Side-chain swaps in a nanobody directed at a DUF4878 domain-containing protein

The starting design was a 117-residue nanobody modelled against a DUF4878 domain-containing protein from Bacillales, of which the sequence below may represent a single domain. All structures described here were computed, and every effect on binding came from a calculation rather than an experiment. Numbering is sequential along each chain and follows no antibody scheme.

Target sequence: MKRLVTVLLGTIWLAGCGSSGPAVEELDRVPREVEEAIETEHSLQMIDNGTASYLVFRTYLSVKPEFETRGSTLIIDLKEAPPKSDQIKTHVYKVETDWKLDTIETRINGEPAPFAVITSI

Starting nanobody sequence: QVQLQESGGGLVEAGGSLRLSCLGSGLVSSIKYYGWFRQAPGKEREFVASIDANGDDTNYADSVKGRFTISRDNAKNTVYLQMSSLKPEDTAVYYCAGFYDSRLTVWGQGTQVTVSS

The two are predicted to dock like this:
């Protein structure tokens, strides 16, 4: 009963056509190279380092992410909720790119939200 | 422009009650969330309560849960904070905040709440 933190925000396995879904993880510590590539003027950014994709979302609001895999598309729906802080928080979600994904699609509150910037590092 | 003005602060005895109001003026229809925050002397500003503009979803700091209630009257463009069972540690300047989107906020000037024992 004392592992709720790891279970709720850790890796989520979603079954597709009999295959395991991708690992998506919200990071507590962001790799230095990724952190340095964050452009704070944008609320939604993708950073790709060749081995993983990092979805960066900056907001005052609380965020409850939902994940779904449809075929080779990973859908990440960032559900916003009333704020719990007066400071902007930077949420970073790591997606392993060596899994069989063609596309990562991001939504905010169910609405498609294209990345303001996509950065390769 | 949008302006937020707090009122209802004052001096109250421990165990007492007080209702704060946050009146919005200007283009307030664009505000999606409201929050109450407070700052005691020498301390960082801290979250108290928040509400969506429709009044359906709320959050509370653990320290005020069960004692404080946030609510909204859309017809009056007013957000309330009903404070009950007040303690001396609730003494602070209380600020109302409005959240337009994930990056833009507006703040009121604050109202002093002092809880005497």
């Amino acid at each position: 009963m004392k592992r709720l933190v790891t279970v709720l925000l850790g890796t989520i396995w979603l079954a597709g056509c009999g295959s395991s879904g991708p690992a998506v993880e919200e990071l507590d510590r962001v790799p230095r190279e990724v952190e340095e590539a964050i452009e704070t003027e944008h609320s939604l950014q993708m950073i790709d380092n060749g081995t993983a994709s990092y979805l960066v979302f900056r907001t005052y609001l609380s965020v409850k992410p939902e994940f779904e895999t449809r075929g080779s598309t990973l859908i990440i729906d960032l559900k916003e909720a009333p704020p719990k802080s007066d400071q902007i928080k930077t949420h970073v979600y790591k997606v392993e790119t060596d899994w069989k994904l063609d596309t990562i699609e991001t939504r905010i509150n169910g609405e498609p939200a294209p990345f303001a910037v996509i950065t390769s590092i | 422009q949008v302006q937020l003005q707090e009122s209802g602060g004052g001096l109250v005895e421990a165990g007492g009650s007080l209702r704060l109001s946050c009146l919005g003026s200007g283009l307030v229809s664009s505000i999606k969330y409201y929050g109450w925050f407070r700052q005691a002397p020498g301390k960082e500003r801290e979250f108290v309560a928040s509400i969506d503009a429709n009044g359906d979803d709320t959050n509370y700091a653990d320290s005020v849960k069960g004692r404080f209630t946030i609510s909204r009257d859309n017809a009056k463009n007013t957000v309330y904070l009903q404070m009950s069972s007040l303690k001396p540690e609730d003494t602070a300047v209380y600020y109302c905040a409005g959240f337009y989107d994930s990056r833009l906020t507006v703040w009121g000037q604050g109202t002093q709440v002092t809880v005497s024992s």

The nanobody lay across two neighbouring stretches of the target. The first, a loop running from Pro82 to Asp86, was met by CDR2 and the framework. Ser50 and Asn59 of the binder hydrogen-bonded to the loop's backbone, Asp57, Phe47, Phe37 and Trp107 packed along it, and Arg45 formed a salt bridge with the target's Asp86. The second stretch, from Arg58 to Leu61, faced CDR3, whose Ser102, Arg103 and Thr105 lay along it, with Arg103 also reaching the target's Thr40 and Ser43. Two aromatic residues of the binder, Tyr33 in CDR1 and Phe99 in CDR3, touched both stretches.

1. The swap F99S, in CDR3, gave a predicted loss of affinity. Phe99 had packed against the target's Tyr60, Leu61 and Pro83, a largely nonpolar group well suited to an aromatic ring. Serine is small and polar and probably could not fill that space, although the variant could not be placed reliably enough to show its contacts. The starting design was retained.

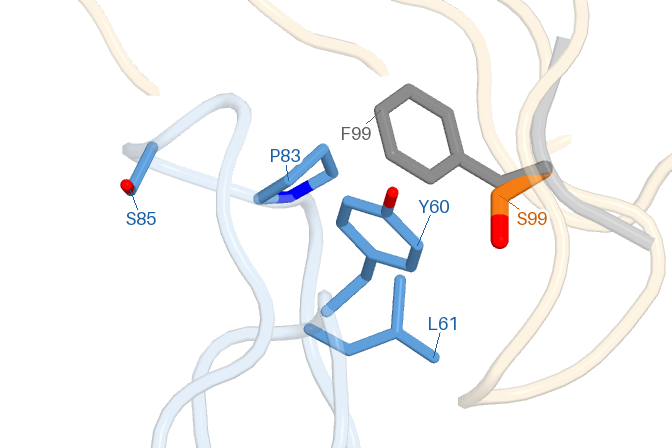
The F99S swap beside the target's Tyr60, Leu61, Pro83 and Ser85, with the old side chain in gray, the new one in orange and target residues in blue. In every panel, a dashed line is a polar contact in that particular model; the description keeps to bonds found in a majority of the models.

2. With D57F/R103H, predicted affinity decreased. The binder's Asp57, in CDR2, had rested on the target's Pro82. Its Arg103, in CDR3, had hydrogen-bonded to the backbone of the target's Thr40 and packed on Ser43, while lying near the like charge of Arg58. Histidine would ease that repulsion but has a shorter reach. No dependable pose emerged, and the two swaps could not be judged separately.

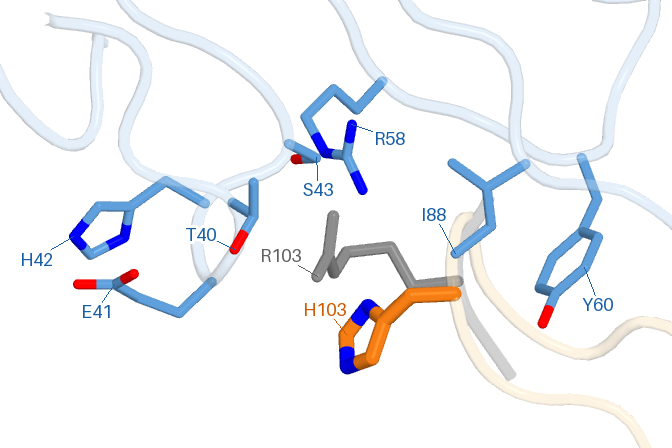
R103H with the target's Thr40 to Ser43, Arg58, Tyr60 and Ile88.

3. D57F/F99T also produced a predicted loss, and its position on the target was uncertain. The binder's Asp57, beside the target's Pro82, again became aromatic, while the ring lying on the target's Tyr60, Leu61 and Pro83 gave way to threonine. The result agreed with a need for a large nonpolar side chain at binder position 99, though D57F may have contributed.

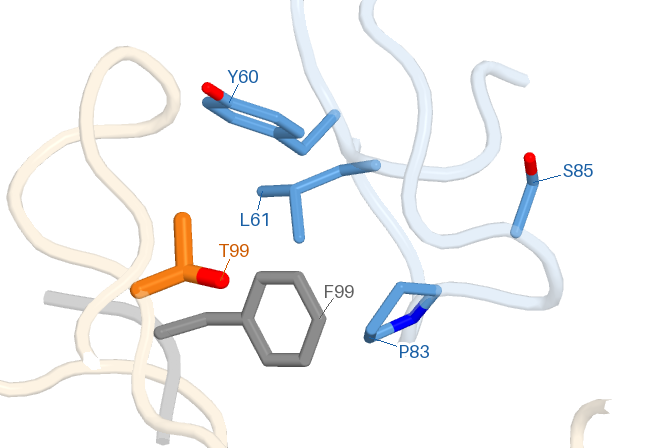
F99T with the target's Tyr60, Leu61, Pro83 and Ser85.

4. The single CDR2 swap N59W lowered predicted affinity. The binder's Asn59 had hydrogen-bonded to the backbone of the target's Pro82 and packed against Lys84. Tryptophan has a hydrogen-bond donor too, but carries it on a bulky, rigid ring. The model did not settle on an arrangement, so it remained an inference that the site suited a compact amide better.

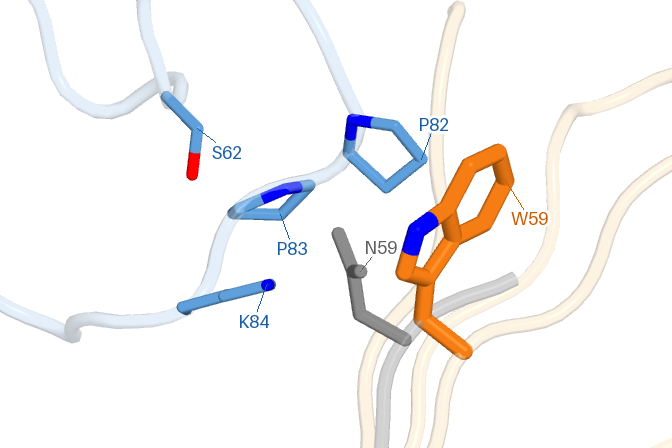
N59W with the target's Ser62, Pro82, Pro83 and Lys84.

5. A predicted loss followed Y33Q/S102F. The binder's Tyr33 had covered the target's Leu61, Ala81, Pro82 and Pro83, and its Ser102 had packed on Thr59 while making a backbone-to-backbone hydrogen bond with Tyr60. Glutamine offers less flat surface than tyrosine, and phenylalanine might crowd a place where the two main chains meet. Without a trustworthy pose, neither explanation could be preferred, and the starting design still stood.

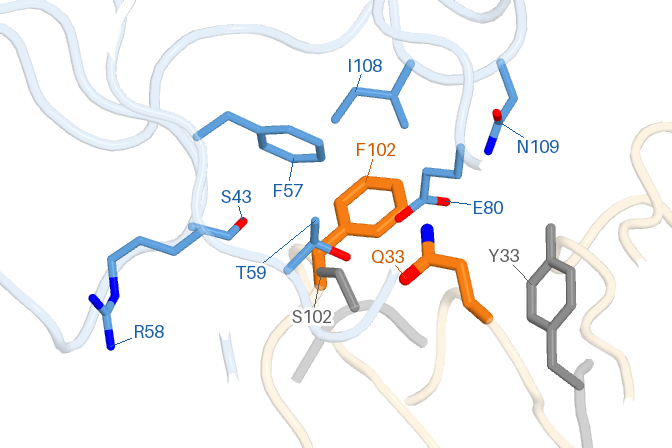
S102F and Y33Q, with target residues including Ser43, Phe57, Arg58, Thr59 and Glu80.

6. L104N, in CDR3, yielded a predicted gain. Both the leucine and the asparagine only grazed the target's Tyr60, so the contacts at this position did not explain the result. A polar residue may simply have suited the margin of the interface, or altered how the loop sat. This variant became the best design so far, and Asn104 was carried forward.

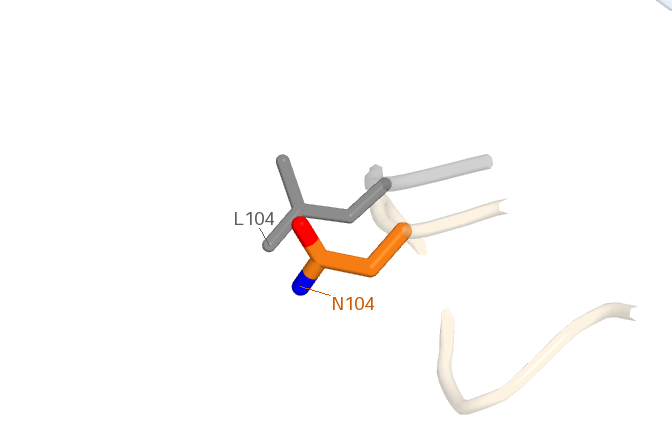
The L104N swap, with no target residue near enough to be drawn.

7. Y33W brought a large decrease in predicted affinity. In the best design so far, Tyr33 packed on the target's Leu61, Ala81, Pro82 and Pro83 and also hydrogen-bonded to the backbone of Glu80. Tryptophan kept the aromatic character but lacked the hydroxyl and was wider. The complex could not be modelled with confidence; plausibly, the larger ring did not fit between the two stretches of the target.

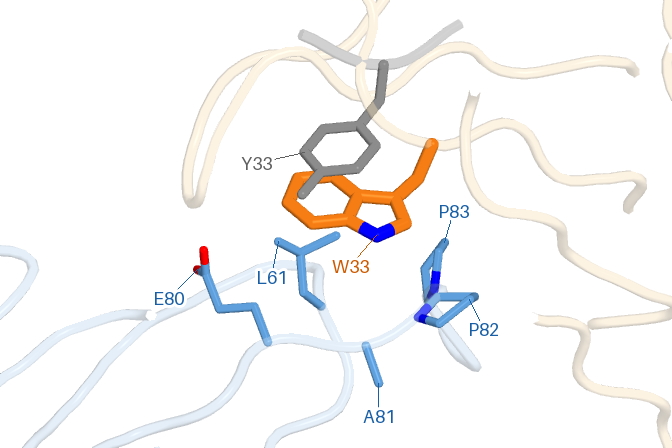
Y33W with the target's Leu61 and Glu80 to Pro83.

8. The triple CDR2 swap S50W/D52V/D57F caused a large predicted loss and left the binding mode unresolved. The binder's Ser50 had sat against the target's Pro82 and Pro83, hydrogen-bonding to the backbone of the latter, in a spot that probably had little room for tryptophan. The binder's Asp52 had only brushed Pro82, whereas its Asp57 by now also formed a salt bridge with the target's Lys64, which phenylalanine cannot do. No one swap could be held responsible.

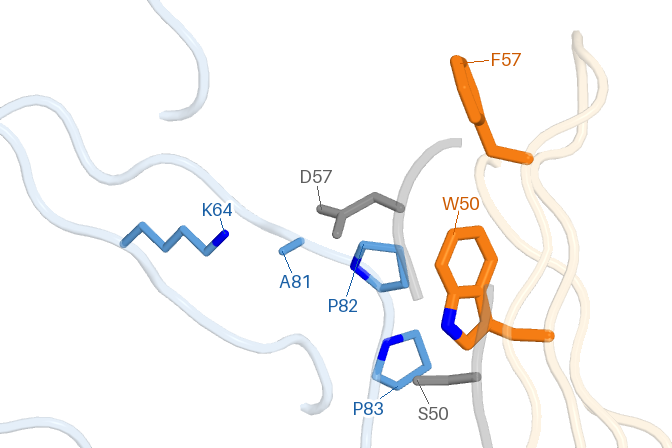
S50W and D57F with the target's Lys64, Ala81, Pro82 and Pro83.

9. Predicted affinity fell sharply with N59K/F99P. Lysine replaced the binder amide that bonded to the backbone of the target's Pro82, and introduced a positive charge near the target's Lys84. Proline removed the ring that lay on the target's Tyr60, Leu61 and Pro83, and would also constrain the CDR3 backbone. Either could have been costly, but no reliable structure was obtained to distinguish them.

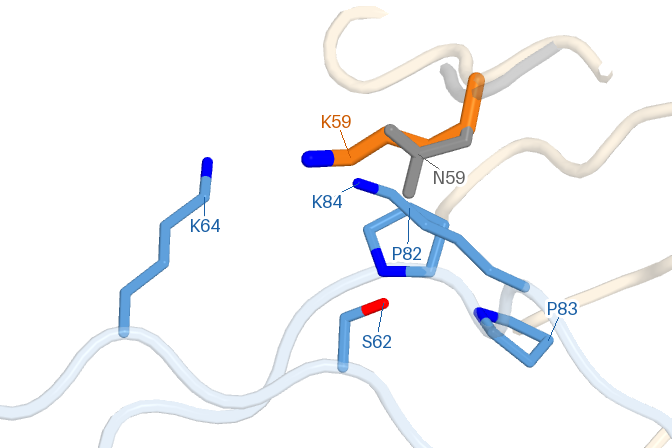
N59K, laid onto the earlier design's pose, with the target's Ser62, Lys64 and Pro82 to Lys84.

10. R103H on its own gave a predicted loss. The binder's Arg103 had hydrogen-bonded to the backbone of the target's Thr40 while lying close to Arg58. Histidine gave up that bond and packed instead on the target's Ser43, Arg58 and Ile88. Elsewhere, the salt bridge between the binder's Asp57 and the target's Lys64 disappeared. Relief from charge repulsion was evidently not enough, perhaps because a polar ring packed too poorly to repay the lost bonds.

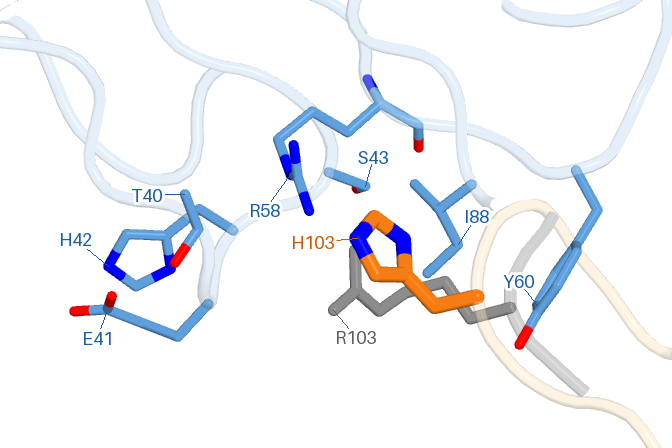
R103H with the target's Thr40 to Ser43, Arg58, Tyr60 and Ile88.

11. With Y33N/R103L, predicted affinity increased. The binder's Asn33 kept contact with the target's Leu61 and Pro82, but lost the tyrosine's packing on Ala81 and Pro83 and its bond to Glu80. The binder's Leu103 surrendered the bond to the target's Thr40, removed the charge beside Arg58, and packed on His42, Ser43, Arg58 and Ile88. In addition, the binder's Asp52 came to rest on the target's Pro82, and its Ser102 on the target's Phe57. Leucine may have suited Ile88 and the hydrocarbon stem of Arg58 better than histidine had, although its effect was not isolated. Both swaps entered the best design so far.

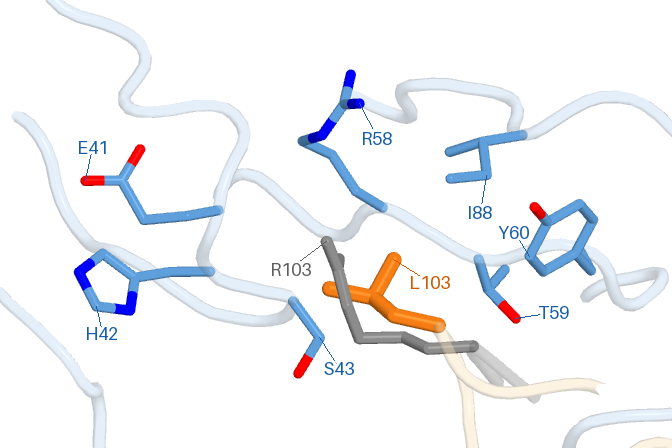
R103L with the target's Glu41 to Ser43, Arg58 to Tyr60 and Ile88.

12. N33Y/S102D/T105S produced a predicted gain. The restored Tyr33 again covered the target's Leu61, Ala81, Pro82 and Pro83. Like the serine before it, the binder's Asp102 packed on the target's Phe57 and Thr59 and hydrogen-bonded to Thr59 and the Tyr60 backbone. It added contact with Ser43, but traded a hydrogen bond to Glu80 for an approach between like charges. The binder's Ser105 kept the threonine's packing on the target's Tyr60 and added a hydrogen bond to it. These additions apparently outweighed three losses elsewhere: the binder's Asp52, Asp57 and Phe99 parted from the target's Pro82, Lys64 and Leu61, respectively. All three swaps were kept, with the credit shared.

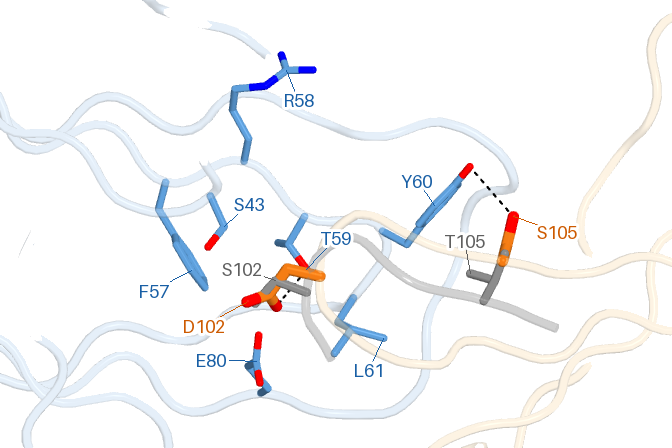
S102D and T105S with the target's Ser43, Phe57 to Leu61 and Glu80.

13. N59R/D101K led to a large predicted loss. Arginine at binder position 59 packed on the target's Pro82 and Lys84, but lacked the asparagine's backbone hydrogen bond and put a positive residue against another. In CDR3, Asp101 had made only glancing contact with the target's Tyr60, and Lys101 made no lasting contact at all. The neighbouring Asp102 lost its packing on the target's Ser43 and Phe57 and its bond to Thr59, suggesting that the charge reversal had disturbed the loop. Both swaps may therefore have contributed.

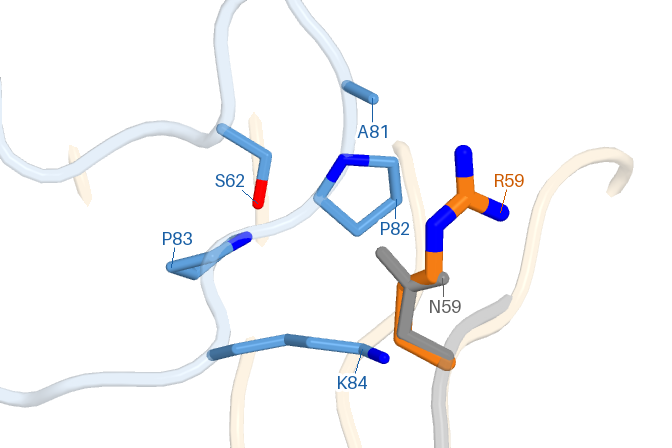
N59R with the target's Ser62 and Ala81 to Lys84.

14. For F99M/L103Y, the decrease in predicted affinity was large. The binder's Phe99 had packed on the target's Tyr60 and Pro83, and its Leu103 among His42, Ser43, Arg58 and Ile88. Methionine is nonpolar but lacks a flat, rigid face, while tyrosine may have been too bulky for the space that leucine filled. The pose was too uncertain to test either idea.

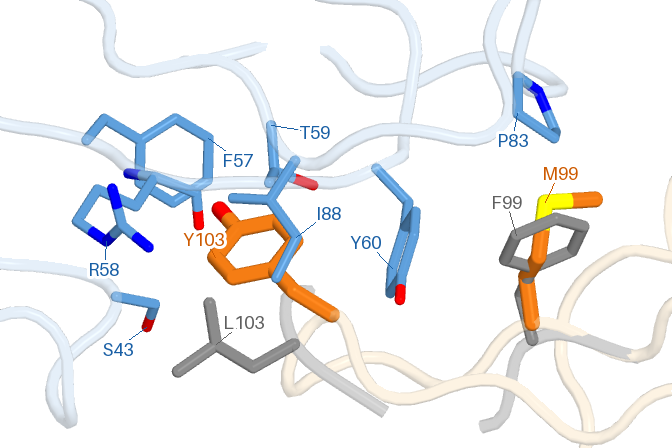
L103Y and F99M, laid onto the earlier design's pose, with target residues including Ser43, Arg58, Tyr60, Pro83 and Ile88.

15. I51R/Y100P raised predicted affinity. In CDR2, Arg51 lay at the very edge of contact with the target's Pro82, as the isoleucine had, and in CDR3 neither Tyr100 nor Pro100 touched the target consistently. The contacts thus offered no explanation. Proline might have stiffened CDR3 in a useful shape, but this was conjecture. The pair was adopted into the best design so far.

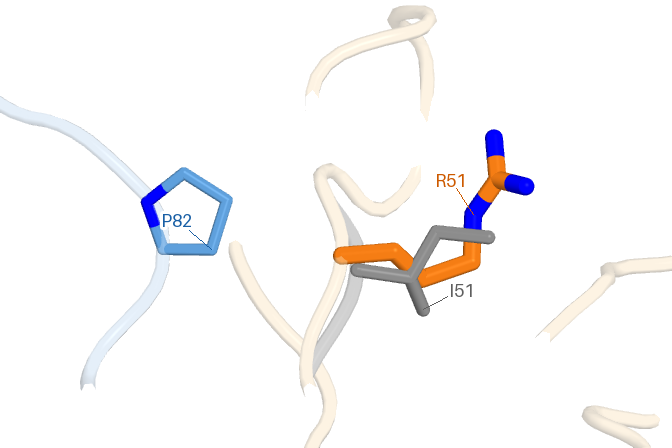
I51R with the target's Pro82.

16. S50D/L103Y gave a large predicted loss, and no convincing placement was found. The binder's Ser50 had packed on the target's Pro82 and Pro83 and bonded to the Pro83 backbone; aspartate would bring a negative charge there and could not normally donate a hydrogen bond. Tyrosine again displaced the leucine that lay among the target's His42, Ser43, Arg58 and Ile88. Either swap might account for the result.

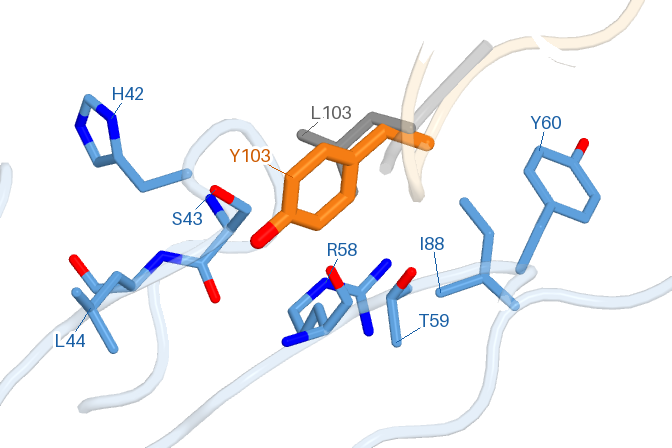
L103Y, laid onto the earlier design's pose, with the target's His42 to Leu44, Arg58 to Tyr60 and Ile88.

The best design overall was variant 15, which differed from the start by I51R/Y100P/S102D/R103L/L104N/T105S. It showed a large predicted gain in affinity over the starting nanobody, and its interface was modelled with confidence.

Final nanobody sequence: QVQLQESGGGLVEAGGSLRLSCLGSGLVSSIKYYGWFRQAPGKEREFVASRDANGDDTNYADSVKGRFTISRDNAKNTVYLQMSSLKPEDTAVYYCAGFPDDLNSVWGQGTQVTVSS

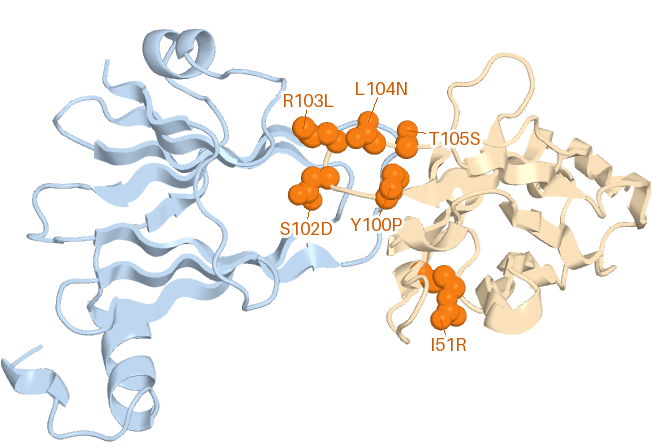
The whole final complex, with the target in pale blue, the binder in pale orange and the side chains that differ from the start as orange spheres.

Taken together, the predictions favored a binder that held the target's Pro82 to Asp86 loop with compact hydrogen-bonding residues and covered the adjacent nonpolar surface with aromatic rings. On the binder, this meant Ser50 and Asn59 against the loop's backbone, Phe99 on the target's Tyr60 and Pro83, and Tyr33 over its Leu61 and prolines, although asparagine was accommodated at position 33 alongside R103L. The framework contacts, including the salt bridge from Arg45 to the target's Asp86, persisted but were never varied. In CDR3, the favored combination was a short polar residue at position 102 beside the target's Thr59, leucine at 103 against its Arg58 and Ile88, and serine at 105 bonding to its Tyr60. Asn104 and the Arg51/Pro100 pair were also favored, for reasons the contacts did not reveal.

The clearest swaps to avoid, each a predicted loss on its own, were tryptophan at binder position 33 or 59, serine at 99 and histidine at 103. The predictions also disfavored the other replacements tried for Phe99, tryptophan or aspartate at 50, phenylalanine at 57 or 102, a positive charge at 59 or 101, and tyrosine at 103, but these were seen only in combination and so carried less certainty.